# Fitting a minibinder to a PadR family regulator

How does a small protein grip a surface crowded with charge? This site on a PadR family transcriptional regulator from Bacillota mixes arginines, lysines and a glutamate with tyrosines and prolines. A binder must cover the rings while compensating the charges for the water they lose.

Target sequence: MNSQYKKGILELCVLSLIEQEDLYGYEIVQRISPRIEVTESTIYPLLRRLTKEGYCRTYMRDSSEGPARKYYVITTVGKKHLSKMVGDWKVFSLEVNYFLEGVNVDESQNELD

Starting 63-residue minibinder: QPYYELTANEYILIILKEVGLTISDVPEDFAEAFSDFELESEEDAKEFKNEMIEYLYDHGILQ

In silico complex, binder last:
């Protein structure tokens, strides 16, 4: 799969997660990786790009059990961008699914959960 | 030499040395997580170091 295609999907996933809850980078990786094959090598550059583009911002939070953590917070601009991406995805996925009807899928995919 | 004149990879090696590690102590794809980091200010270098420390802690390499 083209890395640019996967990157756009991951932006949607990351923004949807931080829209619901402030998270630090490792938590974001841990929530996505069970469903989409990713590591810090993919997610951390993406988070820095989203921050630079103004879709999220960061703050530091101290911890008694480890290093201080950089948390990611969605911005107002990020929420508007996410809303557009979700709408676009819903339309796109419906059209794609129209063509996927009747294609047999190996049931082993369901074990990713 | 000012830190913003270094590549991310050069700064990675400096930070690892500061915490008593070498590149062989970290995962093979470690540098990829930080290769896009832009070191344009003192704040950038501090953020870079903090993100590396978080990574090393999360992977059980550093306490």

Every structure here is predicted, and every effect comes from comparing computed interfaces, with nothing measured. Each step makes one or more swaps in the baseline, the best binder so far. Swapped residues always belong to the binder, and target residues are marked as such.

## Step 1: A33→L, D36→L

A33, in helix 2, rests against target E40 and makes a backbone hydrogen bond to target R48. Loop residue D36 touches target P45 and forms a salt bridge with target R48. What do two leucines do?

Result: The predicted effect is negative, with no reliable placement of the binder. Added bulk or lost charge could be responsible.

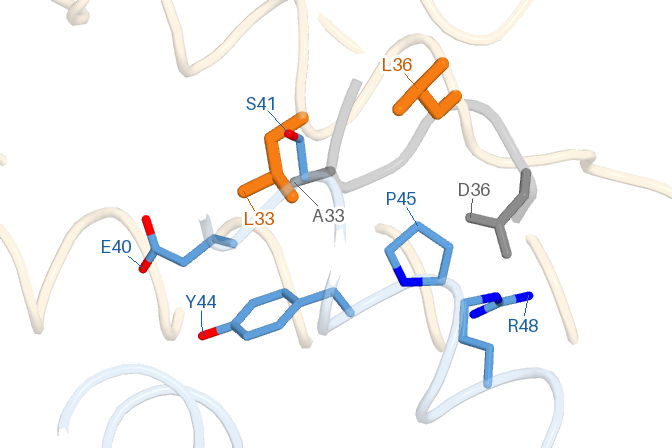
A33→L and D36→L, old side chains gray and new ones orange, with target E40, P45 and R48 in blue. These views use one predicted model apiece and draw its polar contacts as dashes; the text counts only contacts that most of the models share.

## Step 2: A33→G

What if A33 gives up its methyl group beside target E40?

Result: A negative effect is predicted, and the docking becomes uncertain. Glycine probably costs both packing and helix stability.

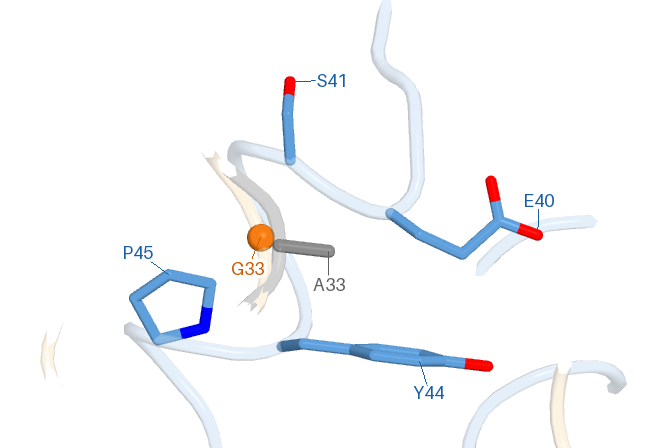
A33→G beside target E40, S41, Y44 and P45.

## Step 3: Y57→T, H59→R

In helix 3, Y57 covers target G66 and P67 and hydrogen-bonds to the backbone of target E65, while H59 hydrogen-bonds to target E40. How do threonine and arginine compare?

Result: The predicted effect is strongly negative, with no dependable arrangement. Either ring may provide a fit its replacement cannot.

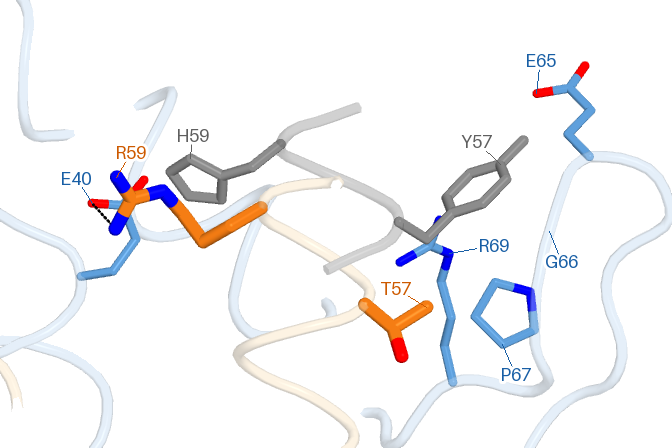
Y57→T and H59→R with target E40, E65, G66 and P67.

## Step 4: F37→R, E47→R, E54→S

Loop residue F37 leans on target R48. In helix 3, E47 pairs with target K70, while E54 touches target R69 and hydrogen-bonds to the target K70 backbone. What follows from swapping all three?

Result: The prediction is strongly negative and leaves the binder's position unresolved. Added positive charge plausibly repels this basic patch.

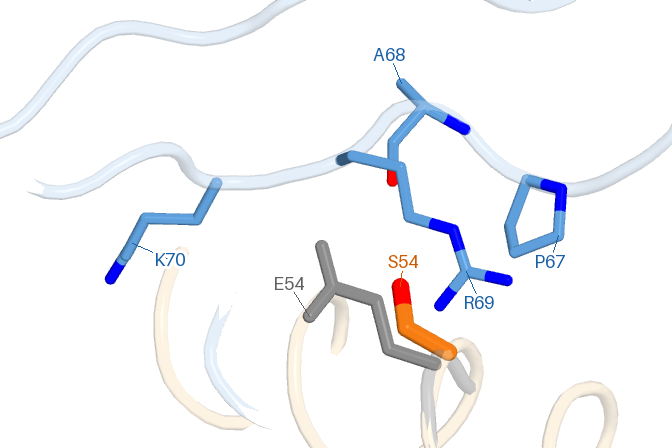
E54→S, overlaid on the earlier pose, near target R69 and K70.

## Step 5: A33→D

A33 contacts both acidic E40 and basic R48 on the target. How does aspartate fare between them?

Result: Its predicted effect is strongly negative, without a trustworthy pose. Repulsion from target E40 may contribute, though the variants so far suggest a broader need for a small, helix-friendly side chain.

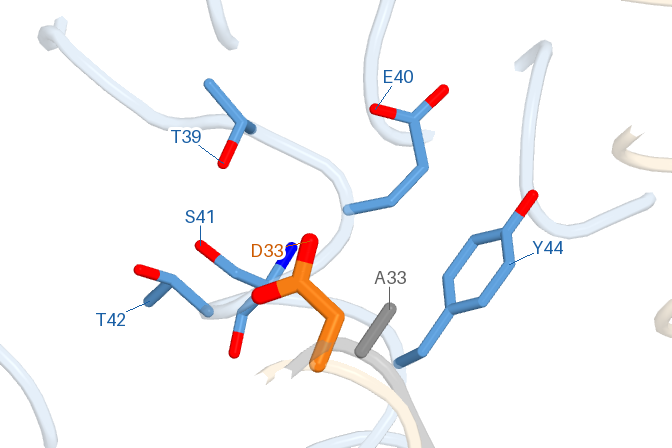
A33→D, overlaid on the earlier pose, near target E40, S41 and Y44.

## Step 6: D44→Q

D44, in helix 3, makes no lasting contact with the target. Does glutamine matter here?

Result: The predicted effect is positive, and D44→Q enters the baseline. Binder Q44 stays off the target, but binder D29 gains a hydrogen bond to target S41 and binder E47 loses its bridge to target K70. Glutamine's greater helix propensity may explain the gain.

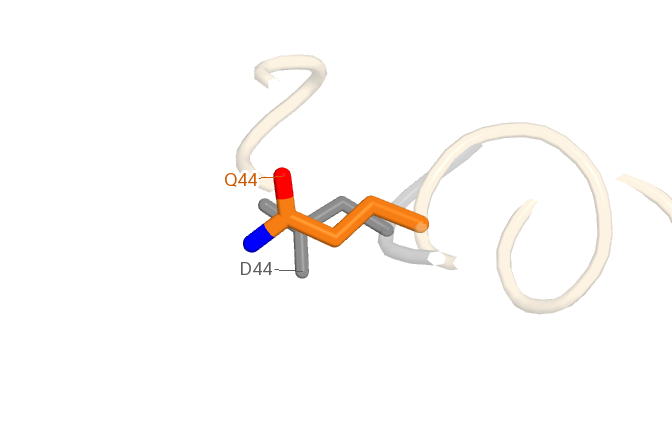
D44→Q, with no target residue close enough to draw.

## Step 7: P2→N, N9→E, E51→D

Loop residue P2 and helix 1 residue N9 lack stable target contacts. E51, in helix 3, bridges target R48 and K70 and lies against the latter. What does this trio do?

Result: All three swaps join the baseline, with a positive predicted effect. Binder D51 keeps both bridges without the packing, and the other two remain uninvolved. Binder E47 regains target K70, while binder D29 loses its bond to target S41. No single swap can be credited.

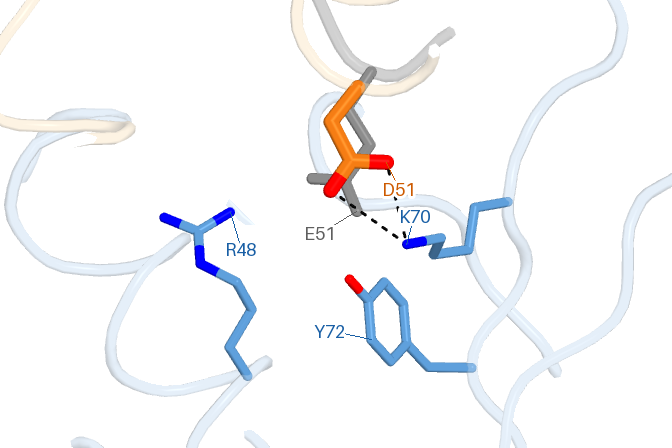
E51→D with target R48, K70 and Y72.

## Step 8: A33→G, E38→V, Y55→F

A33 meets target E40 and R48, loop residue E38 grazes target K52, and Y55, in helix 3, rests on target E40 and Y44. What if each is trimmed?

Result: A strongly negative effect is predicted, with no settled docking. Glycine is already unfavorable alone, and the other swaps may add to the cost.

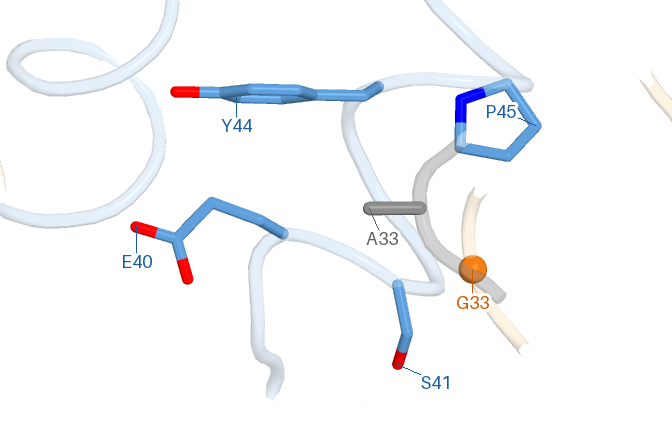
A33→G, overlaid on the earlier pose, near target E40 and Y44.

## Step 9: E54→Q

E54 touches target R69 and hydrogen-bonds to the target K70 backbone. What happens when its acid becomes an amide?

Result: The predicted effect is strongly negative, although glutamine keeps both contacts. The contacts do not explain the drop.

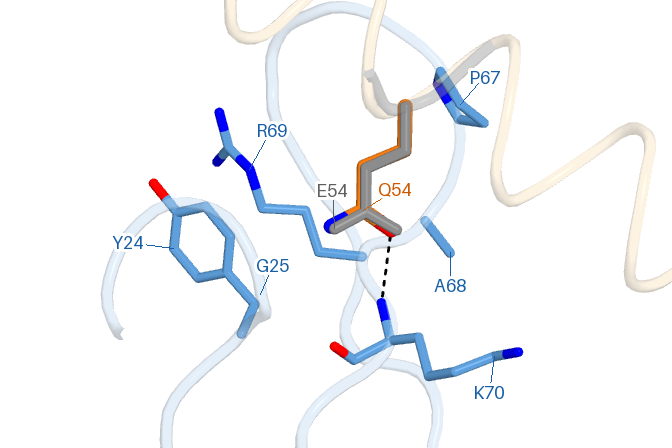
E54→Q with target P67, R69 and K70.

## Step 10: S41→T, E54→Q

The binder's own S41 sits in a loop without a regular target partner. What if threonine there accompanies the same amide beside target R69 and K70?

Result: The pair has a negative predicted effect. Binder Q54 holds its contacts, binder T41 makes none, and binder D51 loses its bridge to target R48. Why the penalty is milder is unclear.

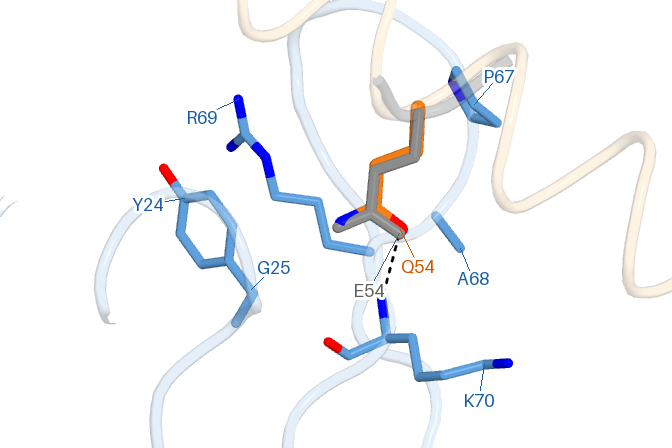
E54→Q near target Y24, R69 and K70.

## Step 11: E5→G, E40→D, L56→Y

Binder loop residues E5 and E40, and L56 in helix 3, have no persistent target contacts. What comes of swapping them?

Result: The predicted effect is strongly negative. None engages the target, but binder D29 leaves target S41 and nears the like-charged target E40. Binder H59 slips off target Y26, while binder E54 gains a bridge to target R69. An altered binder shape may be responsible.

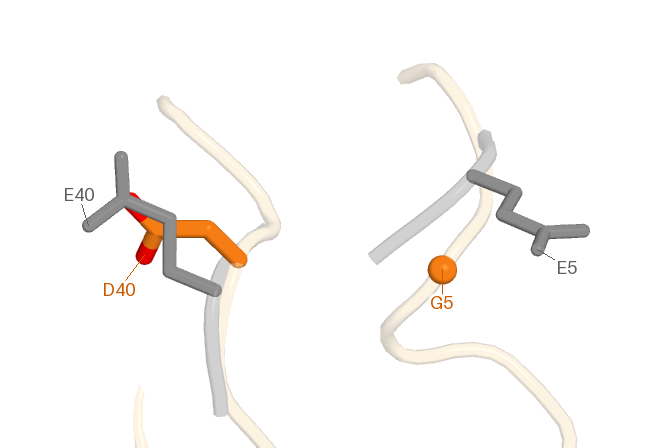
E5→G and E40→D, with the old binder overlaid on the new pose and no target residue in range.

## Step 12: Y4→E, E5→G

Neither of these loop residues consistently touches the target. How does the interface respond to replacing both?

Result: The prediction is strongly negative. Both remain out of contact, yet binder F34, D36 and E47 lose, respectively, packing with target Y44 and bridges to target R48 and K70. This loop may support the fold.

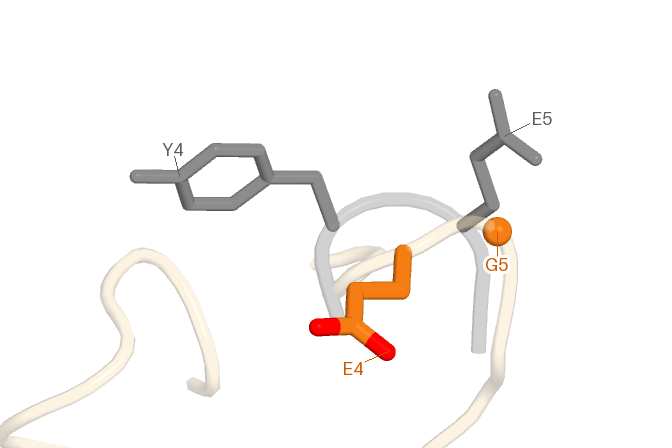
Y4→E and E5→G, with the old binder overlaid on the new pose and no target residue nearby.

## Step 13: Y4→F, T22→S, D36→S

Loop residues Y4 and T22 lack target partners, whereas D36 meets target P45 and pairs with target R48. What do these swaps bring?

Result: Their predicted effect is strongly negative. Binder S36 keeps neither contact, and binder D51 also loses its bridge to target R48. Leaving that arginine without either acid is a likely cause, though not isolated here.

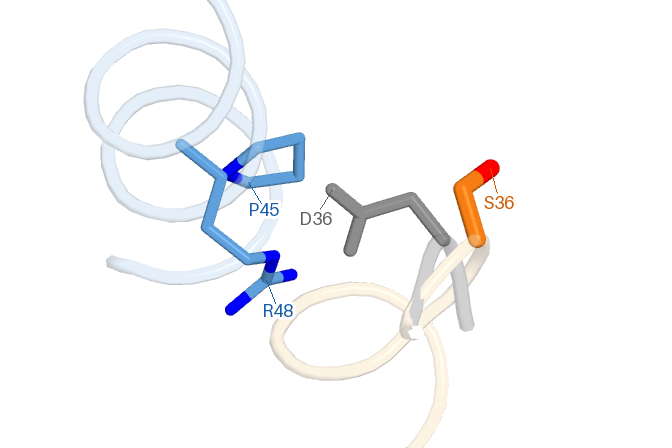
D36→S with target P45 and R48.

## Step 14: F37→V

F37 lies against target R48. How does a smaller, branched side chain serve?

Result: A strongly negative effect is predicted, and no reliable pose emerges. In this baseline, valine may not support the loop's shape.

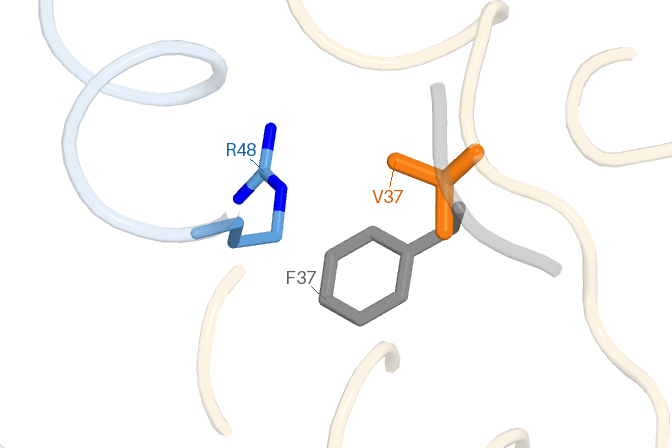
F37→V, overlaid on the earlier pose, beside target R48.

## Step 15: D29→S, F37→Y, E54→R

D29, in helix 2, hydrogen-bonds to target T39 and touches target S41. F37 meets target R48, and E54 meets target R69 and K70. What do two hydroxyls and an arginine do?

Result: The predicted effect is strongly negative, with placement uncertain. Arginine facing two basic residues is a plausible cause, but the other swaps may contribute.

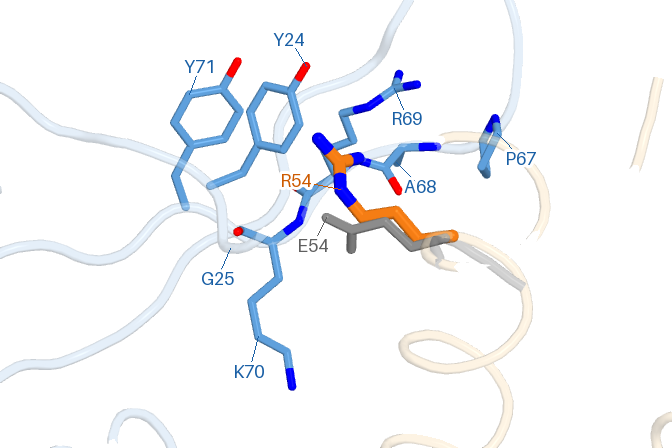
E54→R, overlaid on the earlier pose, near target R69 and K70.

## Step 16: F37→V, F48→S

F37 rests on target R48, while binder F48, in helix 3, has no lasting target contact. What if both rings go?

Result: The predicted effect is positive, and both swaps enter the baseline. Binder V37 touches target R48, and binder S48 stays clear. Binder D29 gains a hydrogen bond to the target S41 backbone while nearing the like-charged target E40. Binder E47 and D51 lose their respective bridges to target K70 and R48.

Only F48→S separates this from step 14, so it rescues the valine design, perhaps through repacking within the binder.

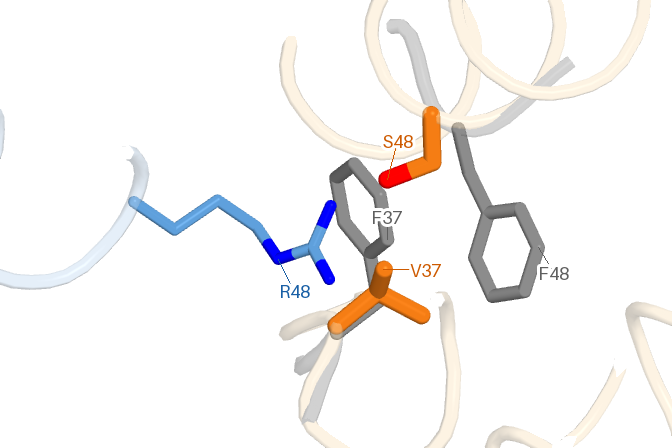
F37→V and F48→S with target R48.

## Step 17: E54→Q

E54 still touches target R69 and bonds to the target K70 backbone. How does glutamine fare in this baseline?

Result: The predicted effect is roughly neutral, so the baseline stands. Binder Q54 loses the hydrogen bond and rests on target P67 and R69. Binder D58 loses its bridge to target R69, but binder E47 regains target K70 and binder I53 reaches target P67. These trades may cancel, suggesting that the swap's cost depends on context.

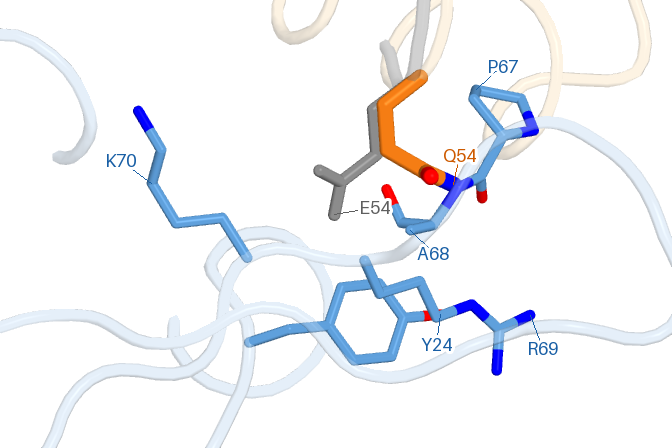
E54→Q beside target P67, R69 and K70.

## Step 18: E38→T, E54→D

E38 forms a salt bridge with target K52, and E54 reaches target R69 and K70. What if both are shortened?

Result: The prediction is strongly negative, without a dependable complex. Lost charge at binder position 38 or lost reach at 54 could explain it.

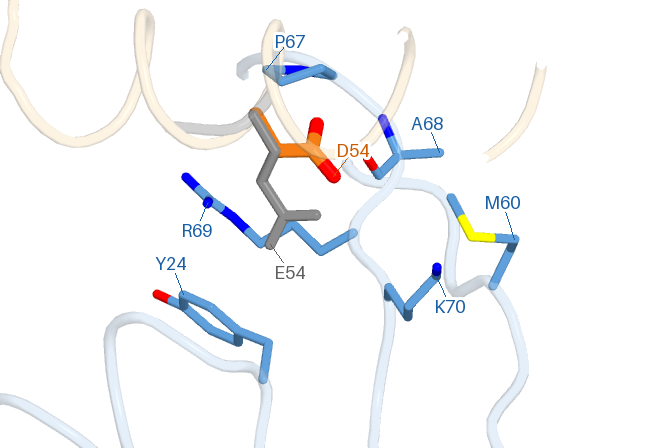
E54→D, overlaid on the earlier pose, near target P67, R69 and K70.

## What this target asks of a binder

The best design comes from step 16 and carries P2→N, N9→E, F37→V, D44→Q, F48→S and E51→D. Their combined predicted effect is strongly positive, and the interface is modelled with confidence.

Final sequence: QNYYELTAEEYILIILKEVGLTISDVPEDFAEAFSDVELESEEQAKESKNDMIEYLYDHGILQ

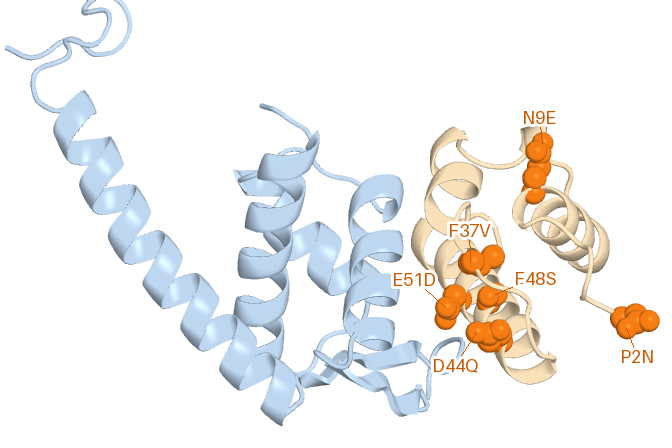
The final complex, target pale blue and binder pale orange, with side chains that differ from the start as orange spheres.

The predictions favor acids facing the target's basic residues: binder D36 at target R48, binder E38 at target K52, binder D51 at target K70 and binder D58 at target R69. Glutamate is the most dependable choice at binder position 54, where it reaches the target K70 backbone.

They also favor a small alanine at binder position 33, with rings around it. Binder F34 and Y55 cover target Y44, binder Y57 covers target P67, and binder H59 touches target Y26 while hydrogen-bonding to target E40. Binder D29 adds hydrogen bonds to target T39 and S41. Many of these roles rest on modelled contacts or combined swaps alone.

Away from the interface, the predictions favor glutamine at binder position 44, and they accept valine at 37 only alongside serine at 48. They disfavor designs that point arginines at the basic patch, remove the acid at binder position 36, replace binder A33 or disturb binder Y4 and E5.